Engineer: The target is a short chain dehydrogenase from Actinomycetes, and the binder is a nanobody.

Target sequence: MGLMAAVLIAGADEDAEIARRLVLAGHTVRFAPLDGASAESLDSLDVLVNIGGAAEETFEGAVESAARVLQTYLPLLQRSAVVVNVSGPRDSPSAAAVNIVTVQYAKAFPRMRINAVEQDAGAIVRMAQVGQDGPTGGYFDATGAPLW

Starting nanobody: QVQLVESGGGSVQAGGSLRLSCAASGNTSIIKAMGWFRQGPGKEREGVASILRDLGITYYTDSVKGRFTISQDNAKNTIYLQMNSLKPEDTAMYFCAGTFIYYSGLLKPSQYDYWGRGTQVTVSS

Computed backbone of the complex, before any changes:
Amino acid sequence: MGLMAAVLIAGADEDAEIARRLVLAGHTVRFAPLDGASAESLDSLDVLVNIGGAAEETFEGAVESAARVLQTYLPLLQRSAVVVNVSGPRDSPSAAAVNIVTVQYAKAFPRMRINAVEQDAGAIVRMAQVGQDGPTGGYFDATGAPLW
Amino acid sequence: QVQLVESGGGSVQAGGSLRLSCAASGNTSIIKAMGWFRQGPGKEREGVASILRDLGITYYTDSVKGRFTISQDNAKNTIYLQMNSLKPEDTAMYFCAGTFIYYSGLLKPSQYDYWGRGTQVTVSS
């Protein structure tokens, strides 16, 4: 398991706490959107932290926002990459939407680890570092426990 | 389009202090980290100190720890290098640099995209 991953955080305002924890763990961190200089320095991405659905108030908006980020940045991901889809509050339309997007993409990309997580910096960072033998298509709470 | 301008260089006797400044202008909101590099006579450019602007993380090369302090004033888009207990081996052209990426251990020149023109620091014995 490599600790020096290239991470992209996308789909919301820059979250300094997630970035801080990932940098302290030894990773490189970029925020979307990628501009020319940032894109030119990038060979490939190991991890996508997708916050696109987390703040959406409707189910349909959350599906669209989460899926848009995935569709935009999946081509840059390594075949065995890790994707963390961040959901809004438990029992929200965002949580339902992000879970569905997560399951569908995990089925489509079985070599990747694609999971949903509640919006908590520690949980996001833990799931961003899951290994190739780790879960995929799952949904995890702020403590890292599975929600199903 | 980011521009970096260093100031504060000069000559000082060993044991003295200097404070370098680097002002960033242009599209500065995209700069994630800034740092100081130096190049002495006949030597390669080396990292001195860096700061990850919004993360509260700093890095120092071993030879300056305890003597140099990097700091920032984000309202002025400026970083500083306070250099205390200066030694003749600190004599170098000091460069300010910036990057769009948060790297761990951000002291390598290849990690930086924008560079200032440099300011000379000369420490006489």

Where is the site?

Analyst: It spans the target's helical A16, A19, R20, V23, L24, A37 and S38, the strand from T28 to F31, and loop residues including E14, G26 and E40. Numbering is sequential along each chain, without an antibody scheme. All structures and binding effects here are computed, not measured.

Engineer: What does Y59H/F100E do to the starting nanobody?

Analyst: Computed binding goes down. In CDR2, Y59 only grazes target V23, while F100 in CDR3 rests against target A37. Glutamate may suit that nonpolar contact poorly, but the mutant has no reliable pose, and neither edit can be singled out.

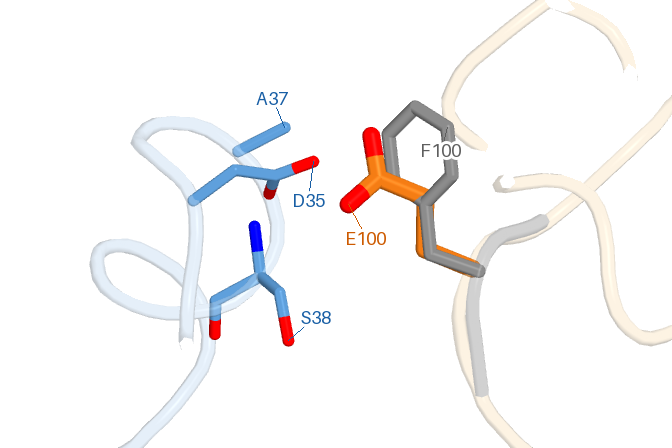
F100E overlaid on the earlier pose near target D35, A37 and S38, with the old side chain gray, the new one orange and target residues blue. Only one of the repeated predictions is pictured each time, with dashes for its possible hydrogen bonds; some don't hold up in repeat predictions, and the text doesn't count them.

Engineer: And S104A, in CDR3?

Analyst: It lowers computed binding. Serine sits against G26 in a target loop, and the alanine mutant cannot be placed with confidence. Only the hydroxyl is removed, which suggests that this polar group is useful there.

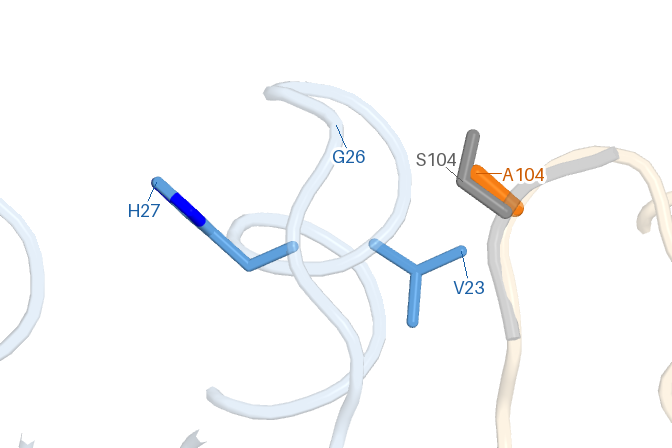
S104A beside target V23, G26 and H27.

Engineer: What about T58I, in CDR2?

Analyst: Computed binding goes up, and this mutant becomes the current lead. Isoleucine keeps threonine's branched shape while being more hydrophobic. Neither residue consistently touches the target, so the contacts don't explain the gain.

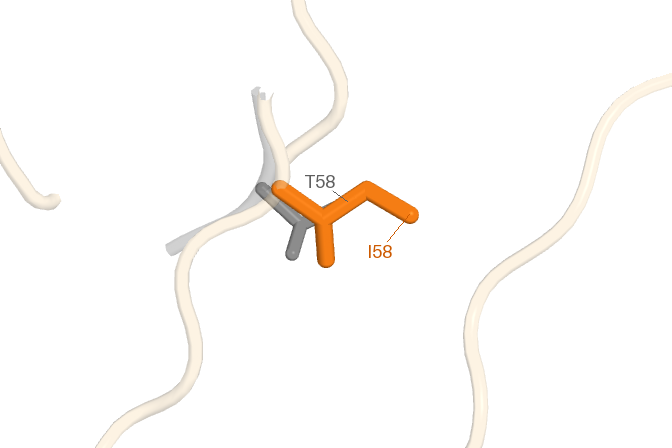
T58I, with no target residue close enough to draw.

Engineer: How does L55I/Y103N fare on that background?

Analyst: Computed binding drops sharply. L55 in CDR2 lies against the target helix at A16, A19 and R20, and Y103 in CDR3 covers target T28. Isoleucine branches closer to the backbone, and asparagine lacks the broad ring. Either could spoil the packing, though there is no dependable pose to show it.

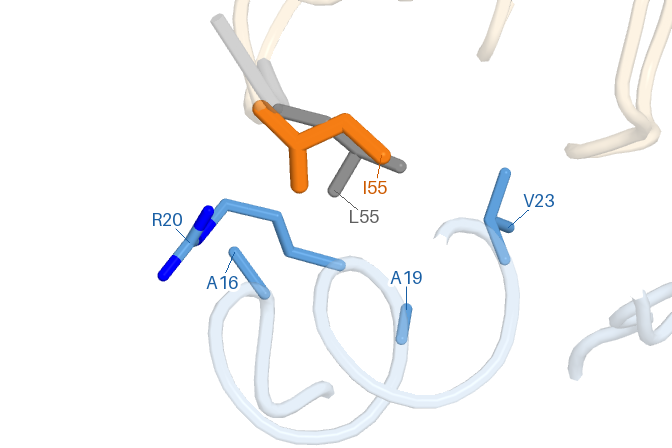
L55I with target A16, A19, R20 and V23.

Engineer: What happens with G56D/F100A?

Analyst: Computed binding rises, so both edits join the current lead. Binder position 56 makes no lasting contact before or after. Alanine gives up the ring's contacts with target A37 and S38, while binder L55 gains one with target V23. The ring appears dispensable, although the gain could come from either edit.

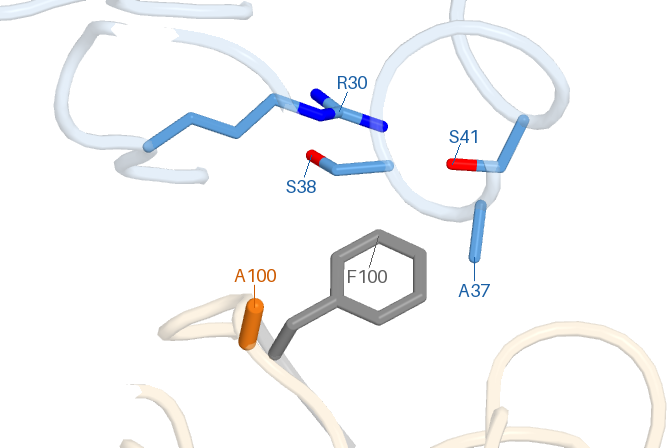
F100A near target R30, A37, S38 and S41.

Engineer: And P109L/D113L, both in CDR3?

Analyst: Here computed binding falls. Binder position 109 has no stable contact either way, and leucine at 113 meets target A37 as aspartate does. Elsewhere, binder K32 loses its salt bridge to target E14, and binder L55 loses target A16. Replacing a rigid proline might reshape the loop and shift the binder, but the pair doesn't isolate that effect.

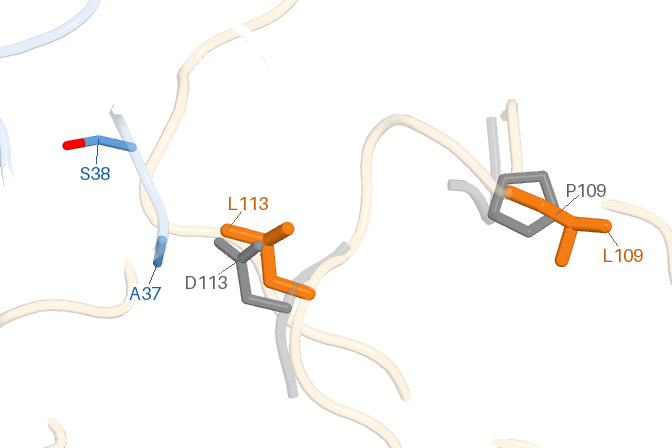
P109L/D113L with target A37 and S38.

Engineer: What does Y103I do alone?

Analyst: It takes computed binding down. Isoleucine keeps target T28 and adds target M4, and binder L55 gains a backbone hydrogen bond to target R20. However, neighbouring binder S104 loses target G26. The new contacts apparently don't make up for the ring and that loop contact.

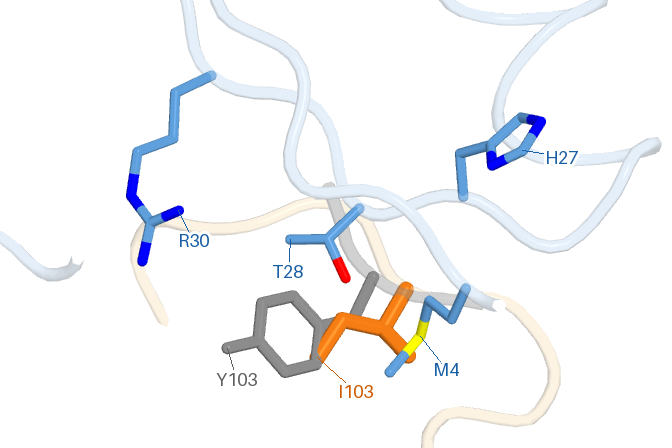
Y103I among target M4, H27, T28 and R30.

Engineer: How about Y59H/Y102F?

Analyst: Computed binding goes far down. Binder Y59 just brushes target V23, but Y102 in CDR3 nestles among target A19, V23, V29 and F31, with a backbone-to-backbone hydrogen bond to V29. Phenylalanine could in principle keep both packing and bond, yet no convincing pose emerges. The hydroxyl may matter, or Y59H may be costly.

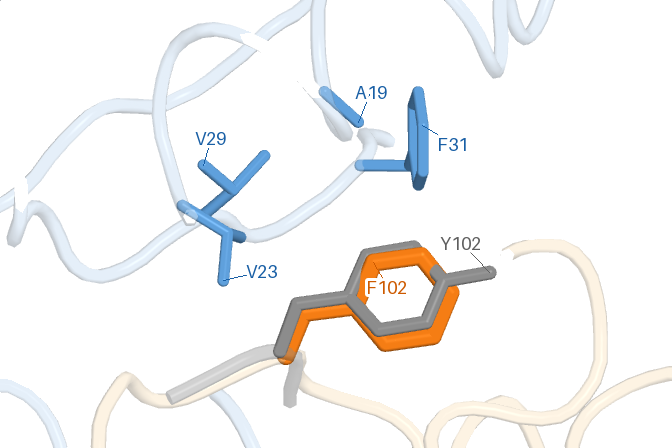
Y102F overlaid on the earlier pose with target A19, V23, V29 and F31.

Engineer: And Y59I/Y102F?

Analyst: Again there is a large drop in computed binding, and the pose is uncertain. A nonpolar replacement near target V23 fares like histidine. That casts suspicion on the shared Y102F, between the target's helix and strand, but both mutants also lose binder Y59.

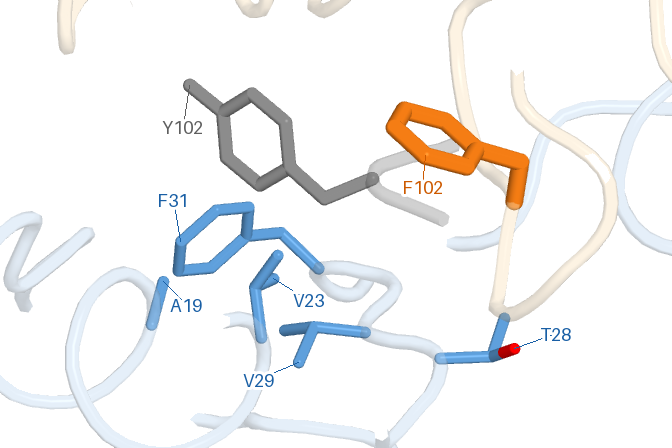
Y102F overlaid on the earlier pose with target A19, V23, T28, V29 and F31.

Engineer: What comes of L55S/Y102M?

Analyst: Computed binding falls steeply. In the current lead, L55 covers target A16, A19, R20 and V23, a largely nonpolar surface that small, polar serine would probably fill poorly. Methionine replaces the flat ring between helix and strand with a flexible chain. The mutant has no trustworthy pose, and each edit's share is unknown.

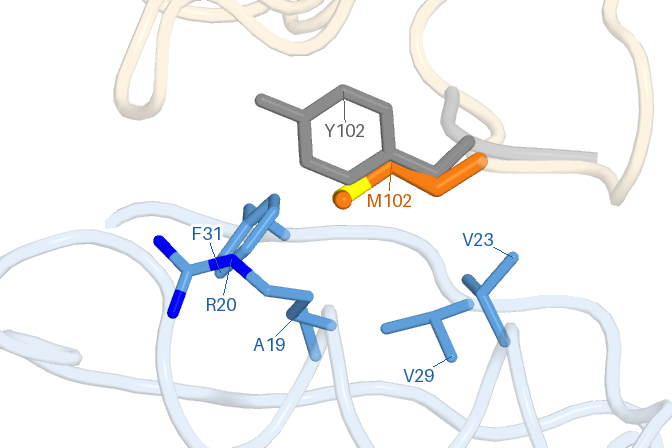
Y102M with target A19, R20, V23, V29 and F31.

Engineer: What about K32N, in CDR1?

Analyst: That edit alone sends computed binding far down. Lysine forms the salt bridge with target E14, whereas asparagine is shorter and neutral. The mutant's placement is uncertain, but losing that charge pair is the likely cause.

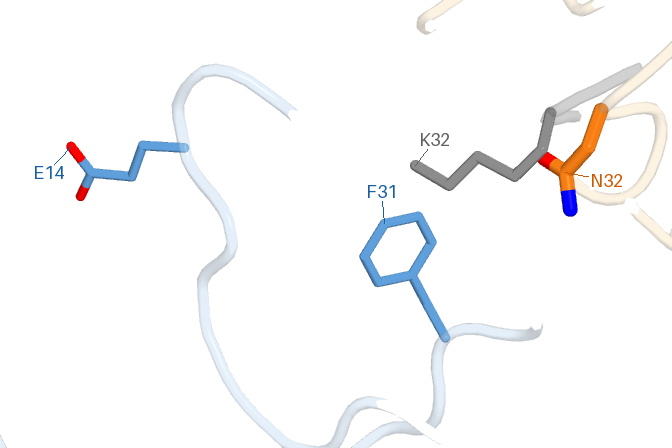
K32N beside target E14 and F31.

Engineer: And S104T/Y114D?

Analyst: Computed binding declines heavily, with no reliable pose. Threonine keeps a hydroxyl but adds a methyl that might crowd target G26, where serine fits. Y114 in CDR3 has no persistent target contact, though aspartate there could disturb the binder's own loop. Either edit may be responsible.

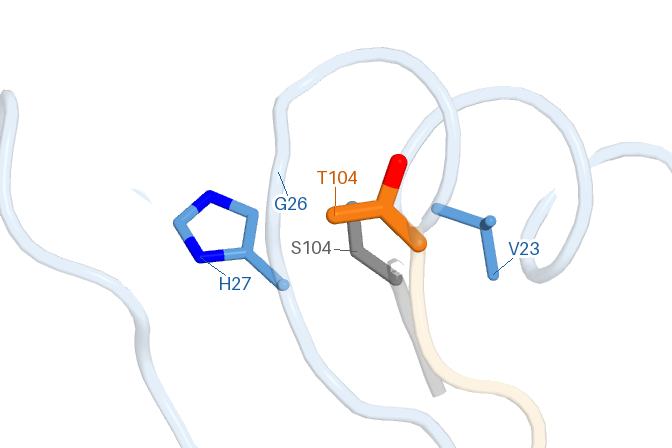
S104T near target V23, G26 and H27.

Engineer: How does L106N/D113L compare with the current lead?

Analyst: Computed binding goes up strongly, and both edits are kept. CDR3 position 106 holds no regular target contact with either residue, and binder position 113 still meets target A37. Binder A100 now reaches A37 too, and binder I101 gains target E40, so CDR3 may settle more snugly. Leucine plausibly suits alanine's methyl group, but D113L also appears in the losing pair with P109L, so it can't take the credit alone.

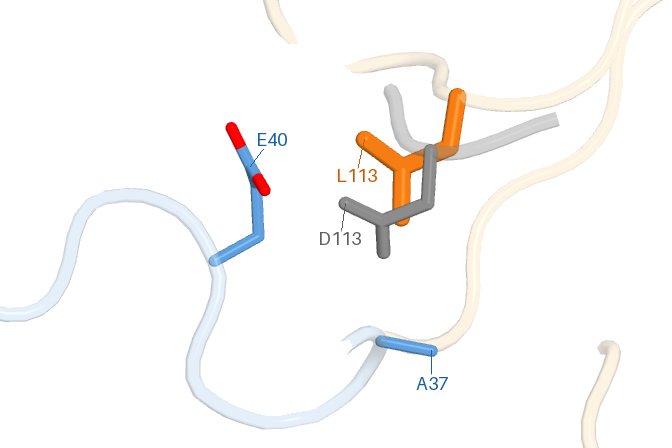
D113L with target A37 and E40.

Engineer: What does K32R/L113D do?

Analyst: Computed binding goes down. Arginine preserves lysine's salt bridge to target E14 and its contact with target F31. The restored aspartate only skims target A37, and the new contacts of binder A100 and I101 disappear. This is consistent with leucine helping to seat CDR3, although arginine may carry its own cost.

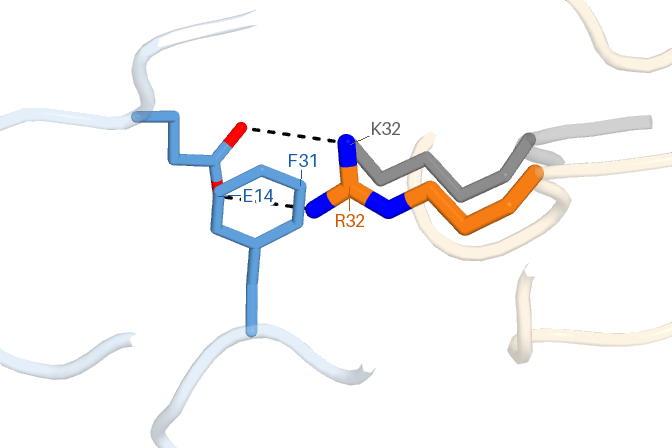
K32R beside target E14 and F31.

Engineer: And Y102I/Y103D?

Analyst: A steep fall in computed binding follows. The binder loses both rings along the target strand, one between V23 and F31 and the other over T28. Isoleucine may fill the first space poorly, and aspartate brings a charge to the second, but no firm pose confirms either idea.

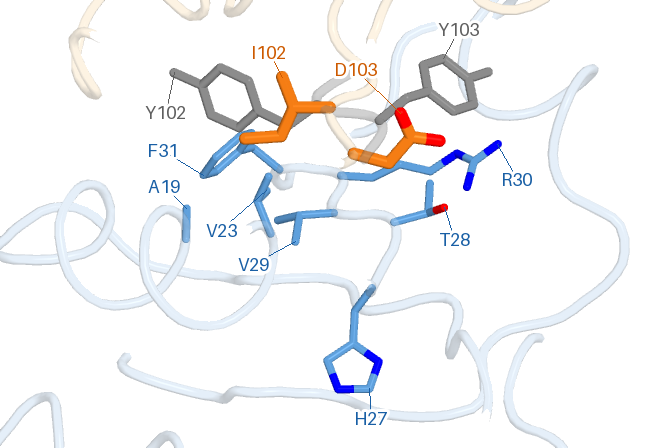
Y102I/Y103D with target A19, V23 and H27 through F31.

Engineer: Which design is best overall?

Analyst: The one carrying G56D/T58I/F100A/L106N/D113L. Its computed binding is far above the start's, and its interface is confidently predicted.

Final nanobody: QVQLVESGGGSVQAGGSLRLSCAASGNTSIIKAMGWFRQGPGKEREGVASILRDLDIIYYTDSVKGRFTISQDNAKNTIYLQMNSLKPEDTAMYFCAGTAIYYSGNLKPSQYLYWGRGTQVTVSS

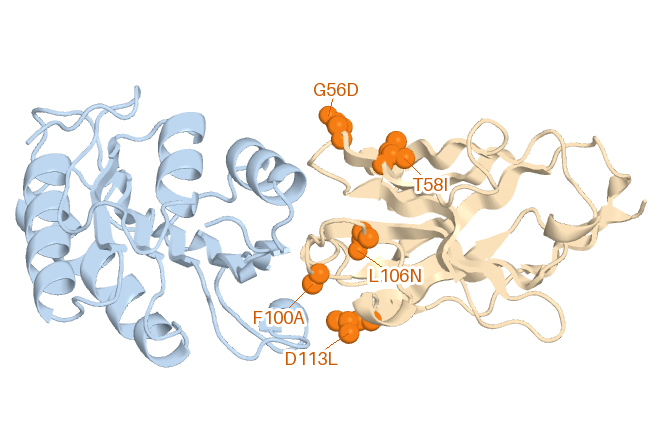
The final complex, with the target pale blue, the binder pale orange and side chains that differ from the start as orange spheres.

Engineer: So what does this target want from a binder?

Analyst: The predictions favor a long, positive side chain at binder position 32 facing target E14, and nonpolar cover for the target helix from binder L55 and I57. In CDR3, they favor tyrosine at 102, between helix and strand with its backbone bonded to target V29, and another at 103 over target T28. Serine suits 104, where it touches target G26 and, in the final design, hydrogen-bonds to the backbone of target V23.

Around target A37, the favored combination is a small A100 and a nonpolar L113, with binder I101 against target R30 and E40. Binder D56, I58 and N106 accompany the gains without consistent target contacts. The predictions argue against removing the charge at 32, the tyrosine at 103 or the hydroxyl at 104. Replacing binder L55, Y59 or Y102 also looks risky, though that evidence comes only from paired edits.